# A nanobody against the gamma subunit of glutaconyl-CoA decarboxylase

The starting nanobody has no reliably predicted seat on its target, the gamma subunit of glutaconyl-CoA decarboxylase from Clostridia. All structures and binding effects here are computed, not measured.

Target sequence: MSVAVNAPMAGKLVSIDVKVGDKVKKNDPLATLEAMKMFIKVFSPADGTVAAISAEADTNVDPTKVIMTLE

Starting nanobody: QVQLQESGGGLVQPGGSLRLSCAASGFPFRKYDMSWVRQAPEKGLEWVSTIDNKGDRIYYKDSVKGRFTVSRDNAKNTLYLQMNSLKPEDAAQYYCARVLFYDYDDEIVGIDLRGQGTQVTVSS

Backbone model:
Amino acid sequence: MSVAVNAPMAGKLVSIDVKVGDKVKKNDPLATLEAMKMFIKVFSPADGTVAAISAEADTNVDPTKVIMTLE
Amino acid sequence: QVQLQESGGGLVQPGGSLRLSCAASGFPFRKYDMSWVRQAPEKGLEWVSTIDNKGDRIYYKDSVKGRFTVSRDNAKNTLYLQMNSLKPEDAAQYYCARVLFYDYDDEIVGIDLRGQGTQVTVSS
């Protein structure tokens, strides 16, 4: 059972702060987004393990982009 | 219990130095960006410095650049502020703060947790 983590808004994904295999809890910071001259954390929506990372640092993203999946 | 606890404040003469510490507990400190903010009498809360979760991005208010150094030890869940060449205008209650977002151009920081603060007094 996998959970998608999407970008919360349009912006530049400046870092991915976890690796495949990392265990995370709901509300843990997972990635950093630069938008509107701000650095904003992308938080985990659930407990889980990072199953895949499907976005790259230094790329533009928006809410339709899946950054990673949790299982 | 999620907590931040500042220490290391005190009374110094102009030109002196202090090192502030902030012990974090109850949350995954290494994953959060952190800031120092301060409040002087009759002033609002003023941003001082931000350091990202890895210690790679570090920003300072212009008036403290070259005098203050923020650092963190993620193994000890501790945030530090080394303050050198202290001036009377640096006197304030200093707070360690957990950051949700920050603007590196406009000195805006969104915080969701701060400690009780530690007092820095600079007198001749």
């Amino acid at each position: 059972m996998s959970v998608a983590v999407n970008a919360p808004m349009a912006g530049k994904l400046v870092s991915i702060d976890v690796k495949v295999g990392d265990k995370v809890k709901k509300n843990d910071p997972l990635a950093t987004l630069e938008a509107m001259k701000m650095f904003i954390k992308v938080f985990s929506p659930a407990d889980g393990t990072v199953a895949a990372i499907s976005a790259e640092a230094d790329t533009n993203v928006d809410p339709t982009k899946v950054i990673m999946t949790l299982e | 219990q999620v907590q931040l606890q500042e220490s290391g404040g005190g009374l110094v003469q102009p030109g002196g130095s202090l090192r502030l510490s902030c012990a974090a507990s109850g949350f995954p400190f290494r994953k959060y960006d952190m800031s120092w903010v301060r409040q002087a009498p009759e002033k609002g809360l003023e941003w001082v410095s931000t350091i990202d979760n890895k210690g790679d991005r570090i920003y300072y208010k212009d008036s403290v650049k070259g005098r203050f150094t923020v650092s963190r030890d993620n193994a000890k869940n501790t945030l530090y502020l080394q303050m050198n060449s202290l001036k009377p205008e640096d006197a304030a209650q200093y707070y360690c703060a957990r950051v949700l977002f920050y603007d590196y151009d406009d000195e805006i920081v969104g915080i969701d947790l701060r400690g009780q603060g530690t007092q820095v007094t600079v007198s001749s």

Numbering runs sequentially along each chain, without an antibody scheme. Every mutation is made in the parent, meaning the best binder so far.

## Across the three loops

The first mutant, R57D+D103L, changes CDR2 and CDR3 residues whose contacts cannot be assigned. With both in place, the binder is predicted to hold more loosely. Its placement remains uncertain, leaving no structural explanation, and the parent stays.

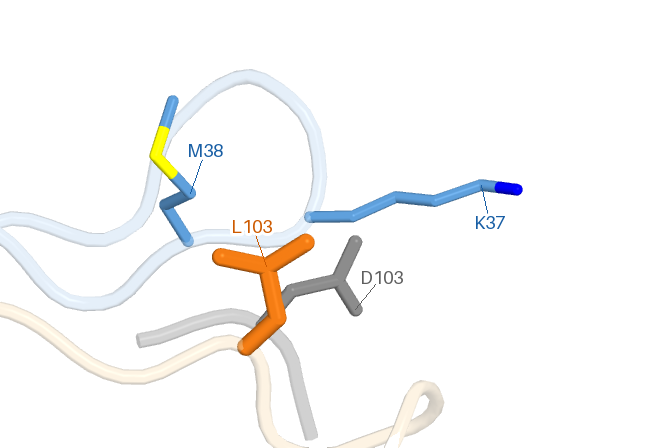
D103L, with the old side chain gray, the new one orange, and target K37 and M38 blue. Throughout, dashed lines are the polar contacts of just the one model drawn; the text follows the consensus of the predictions, so the two can differ.

K31L replaces a CDR1 lysine, likewise without assignable partners. The predicted result is a large improvement in binding, and this becomes the parent. The nanobody now has a defined seat, with L31 against target D17, V18 and P29. Leucine probably suits the nonpolar valine and proline better than a flexible, charged lysine does.

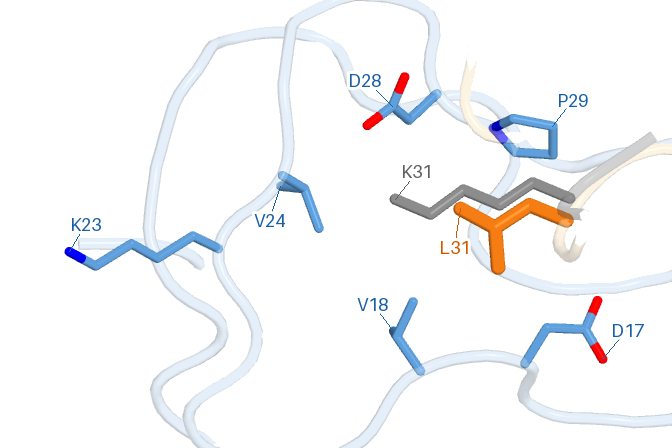
K31L beside target D17, V18, K23, V24, D28 and P29.

F101R replaces a CDR3 ring that rests on target M38 and I40. Compared with the parent, it gives far looser predicted binding and is dropped. Arginine keeps only the M38 contact, and its charge is presumably unwelcome on this greasy patch.

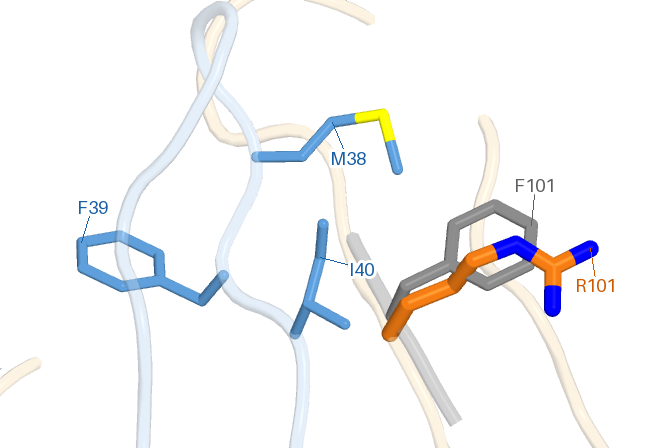
F101R beside target M38, F39 and I40.

N53Y+D103I changes an asparagine hydrogen-bonded to target K41 and an aspartate lying against target M38. Once both are made, modelled binding is much weaker, so the parent stands. Y53 bonds to target S15 and D17 instead, I103 touches target K37 and M38, and backbone hydrogen bonds appear elsewhere. These apparent gains do not explain the loss.

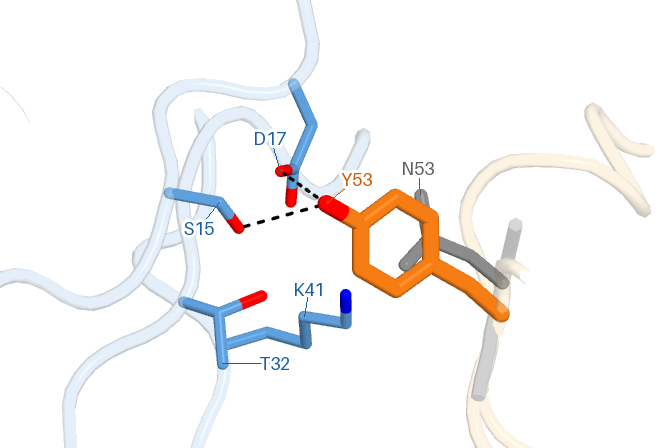
N53Y among target S15, D17, T32 and K41.

Y102M+Y104E removes two rings that lean on target F39. Y102 also pairs with that residue's backbone, while Y104 hydrogen-bonds to target E34. The expected result is a large loss of binding, and neither is kept. The mutant can no longer be placed reliably, perhaps because aromatic packing goes just as a negative charge arrives near target E34.

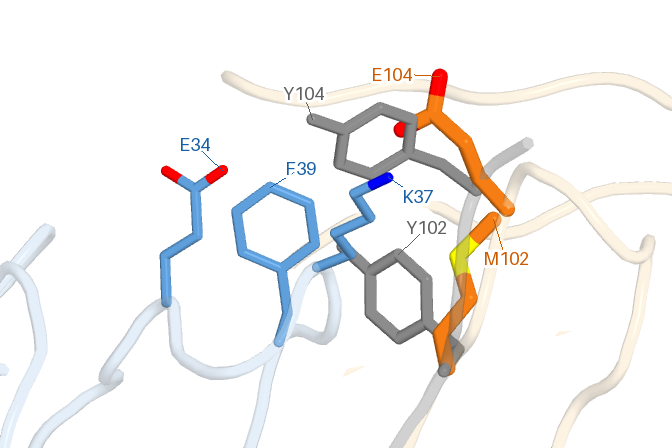
Y102M+Y104E beside target E34, K37 and F39.

Y32L+Y102F alters the tyrosines against target P29 and F39, respectively. Relative to the parent, predicted binding is far looser, and the pair is discarded. L32 still touches target P29, and F102 keeps the backbone bond without the packing. Contacts around target K41 rearrange, including loss of the bond from binder N53, but this mutant alone cannot apportion blame.

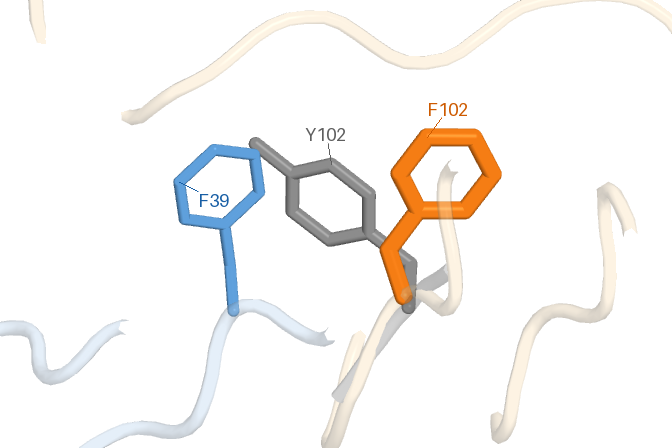
Y102F next to target F39.

## The CDR2 flank

R57Q shortens an arginine lying on target F39. With glutamine there, the binder is predicted to grip less tightly, so arginine stays. Q57 finds no lasting partner, and binder N53 loses its bond to target K41. Arginine's reach and flat guanidinium group may be what suit the aromatic ring.

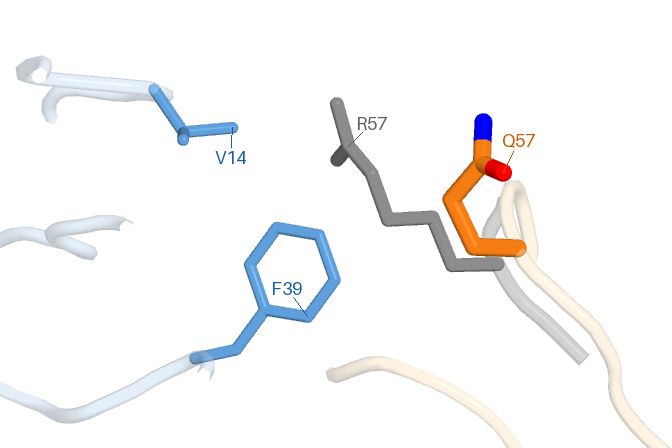
R57Q near target V14 and F39.

N53D puts a charge on the side chain that hydrogen-bonds to target K41. Taking it on would bring a large predicted loss, so the parent is unchanged. Salt bridges form from D53 to target K41 and from binder K54 to target D17, but D53 also sits near that aspartate, and binder L31 no longer rests on it. Repulsion and lost packing plausibly outweigh both bridges.

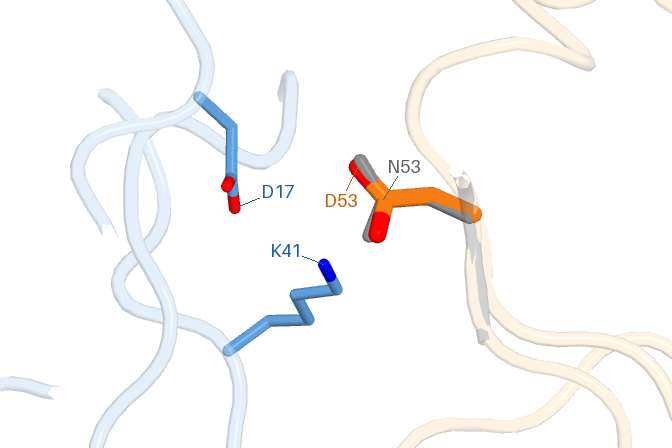
N53D with target D17 and K41.

## CDR3 along the target strand

D103P replaces the aspartate against target M38. Set against the parent, it produces looser computed binding and is left behind. Proline only grazes target K37 and M38, and its rigid ring may constrain the loop awkwardly, despite contacts gained elsewhere.

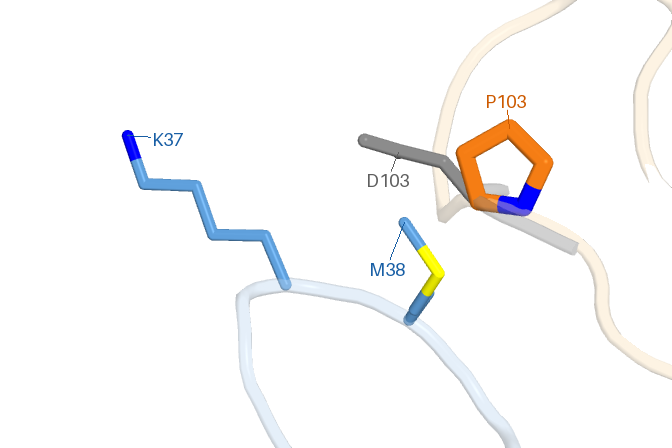
D103P near target K37 and M38.

Y102F, now alone, takes the hydroxyl off the residue paired with target F39. After this change, the binder is predicted to bind more tightly, and it becomes the parent. The backbone bond survives, while binder Y59 takes up packing against target F39. Binder Y104 gains a backbone bond with target K37 and contact with M38, suggesting a better-seated loop. This also points to Y32L as the liability in the earlier pair.

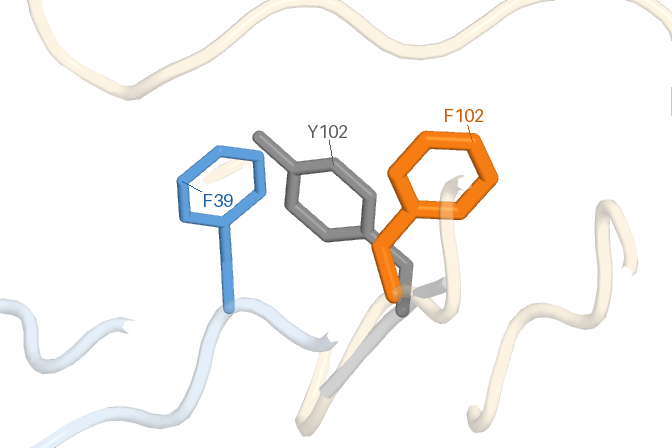
Y102F alongside target F39.

L100I+F102W changes a leucine that only brushes target F39, I40, K41 and F43, plus the backbone-paired phenylalanine. The modelled result is a large loss of binding, and the parent holds. I100 meets target F43 and W102 meets F39, but binder Y59 and Y104 lose packing. The new shapes may be displacing useful neighbours.

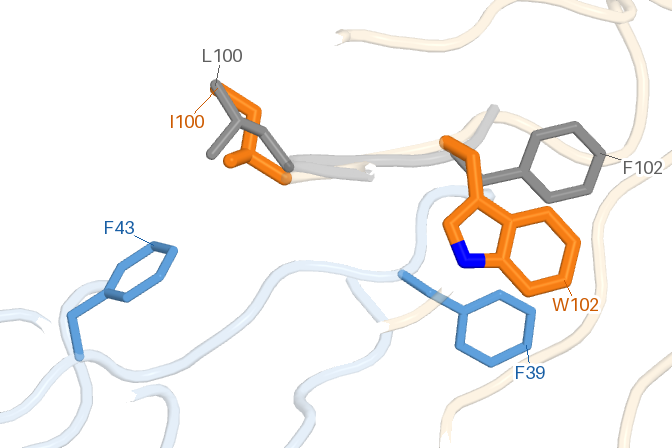
L100I+F102W with target F39 and F43.

F102M+D103F changes the residues bonded to target F39 and touching target M38. Next to the parent, the mutant shows weaker predicted binding and is not retained. Both contacts persist, while binder R30 loses its hydrogen bond to the backbone of target D17. Nothing local clearly explains the decline.

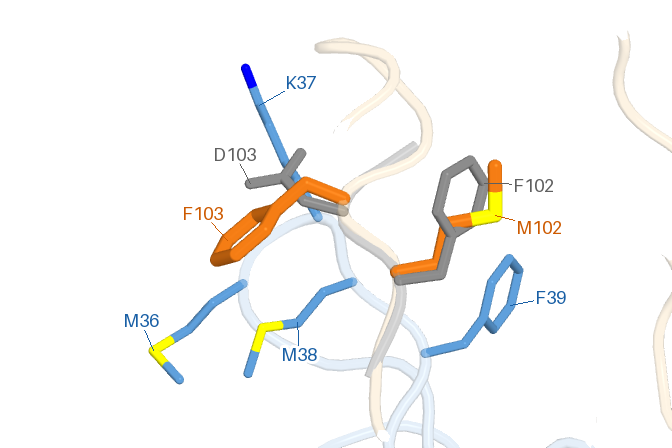
F102M+D103F along target M36, K37, M38 and F39.

## The CDR1 and CDR3 patches together

Y32T+F102L exchanges the ring on target P29 and the residue paired with target F39 for smaller side chains. With the two installed, binding is predicted to be far weaker, and neither carries forward. No dependable binding geometry remains, possibly because too little packing surface is left.

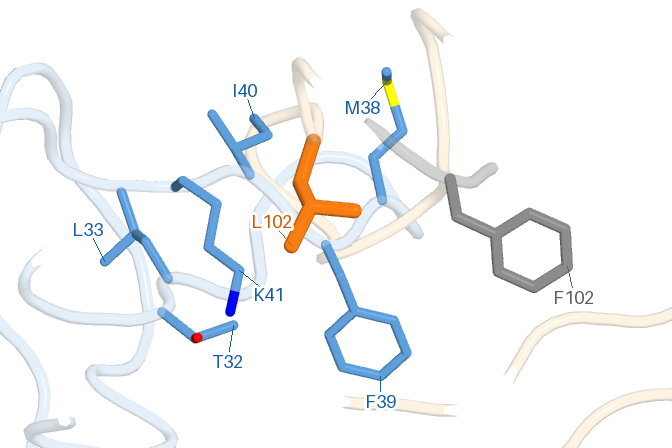
F102L, laid onto the parent's pose, with target T32, L33, M38, F39, I40 and K41.

Y32W+F101W enlarges the rings on target P29 and M38. The expected result is improved binding, making this the parent. W32 spans target P29 and F43, while W101 stays on M38. Binder P28 now meets target D28, and the backbone of binder L31 bonds to target K41. Broader nonpolar coverage probably helps, though neither tryptophan can be credited separately.

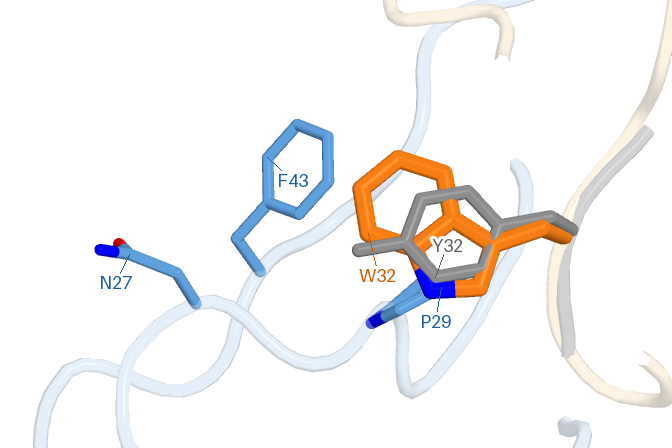
Y32W beside target N27, P29 and F43.

Y104G strips the side chain from a residue that touches target E34, K37, M38 and F39 and hydrogen-bonds to the first two. Compared with the parent, predicted binding is much looser, so tyrosine stays. Glycine makes no persistent contact, and binder D105 loses its packing against target K37. The tyrosine likely anchors this end of the loop.

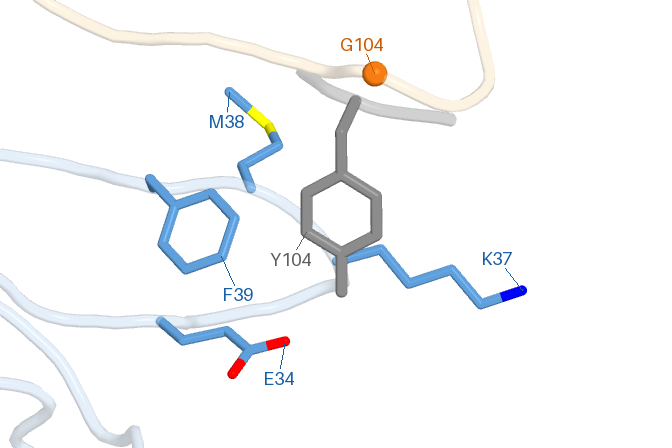
Y104G with target E34, K37, M38 and F39.

L31N puts an amide in place of the leucine on target D17, V18 and P29. Once it is introduced, modelled binding weakens, and leucine is kept. The backbone bond to target K41 remains, but the side-chain packing disappears. As with lysine, a polar residue seems a poorer match here.

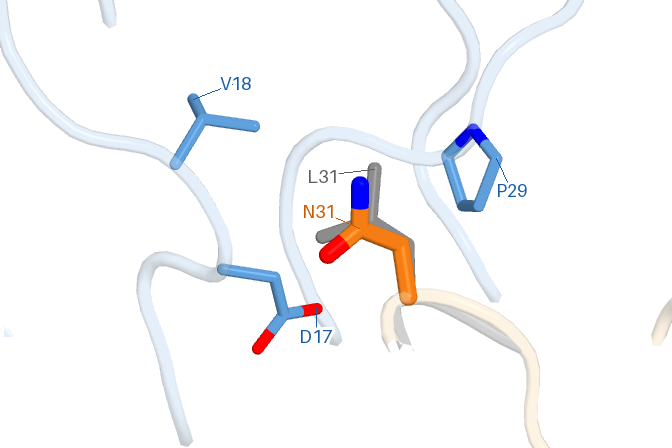
L31N beside target D17, V18 and P29.

## The whole interface

The best design carries K31L+Y32W+F101W+Y102F. It has a confidently modelled interface and is predicted to bind far better than the start.

Final nanobody: QVQLQESGGGLVQPGGSLRLSCAASGFPFRLWDMSWVRQAPEKGLEWVSTIDNKGDRIYYKDSVKGRFTVSRDNAKNTLYLQMNSLKPEDAAQYYCARVLWFDYDDEIVGIDLRGQGTQVTVSS

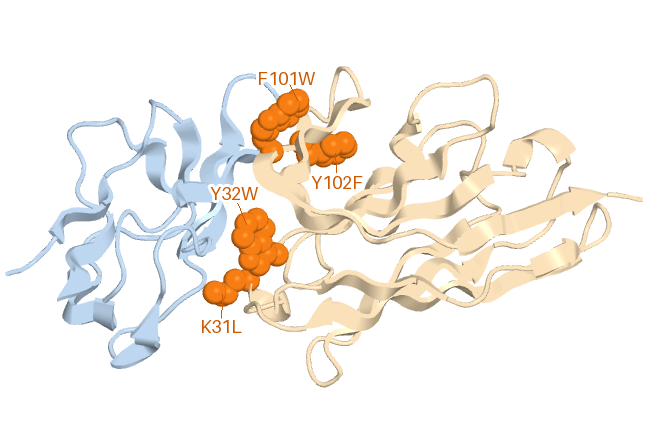
The final complex, with the target pale blue, the binder pale orange, and side chains that differ from the start as orange spheres.

The predictions favor a binder that covers two nonpolar patches. Around target V18, P29 and F43, that means leucine at binder position 31 and a large aromatic at 32. Along target K37 to F39, it means an aromatic at binder position 101, phenylalanine at 102 with its backbone paired to the strand, and tyrosine at 104 reaching target E34. In support, they favor keeping binder N53, R57 and D103.

They argue against charge at binder position 101, an acid at 53 near target D17, polar residues at 31, proline at 103, and removing the rings at 32 or 104. Extra contacts alone are a poor guide, since several mutants gain hydrogen bonds or salt bridges and still lose predicted affinity.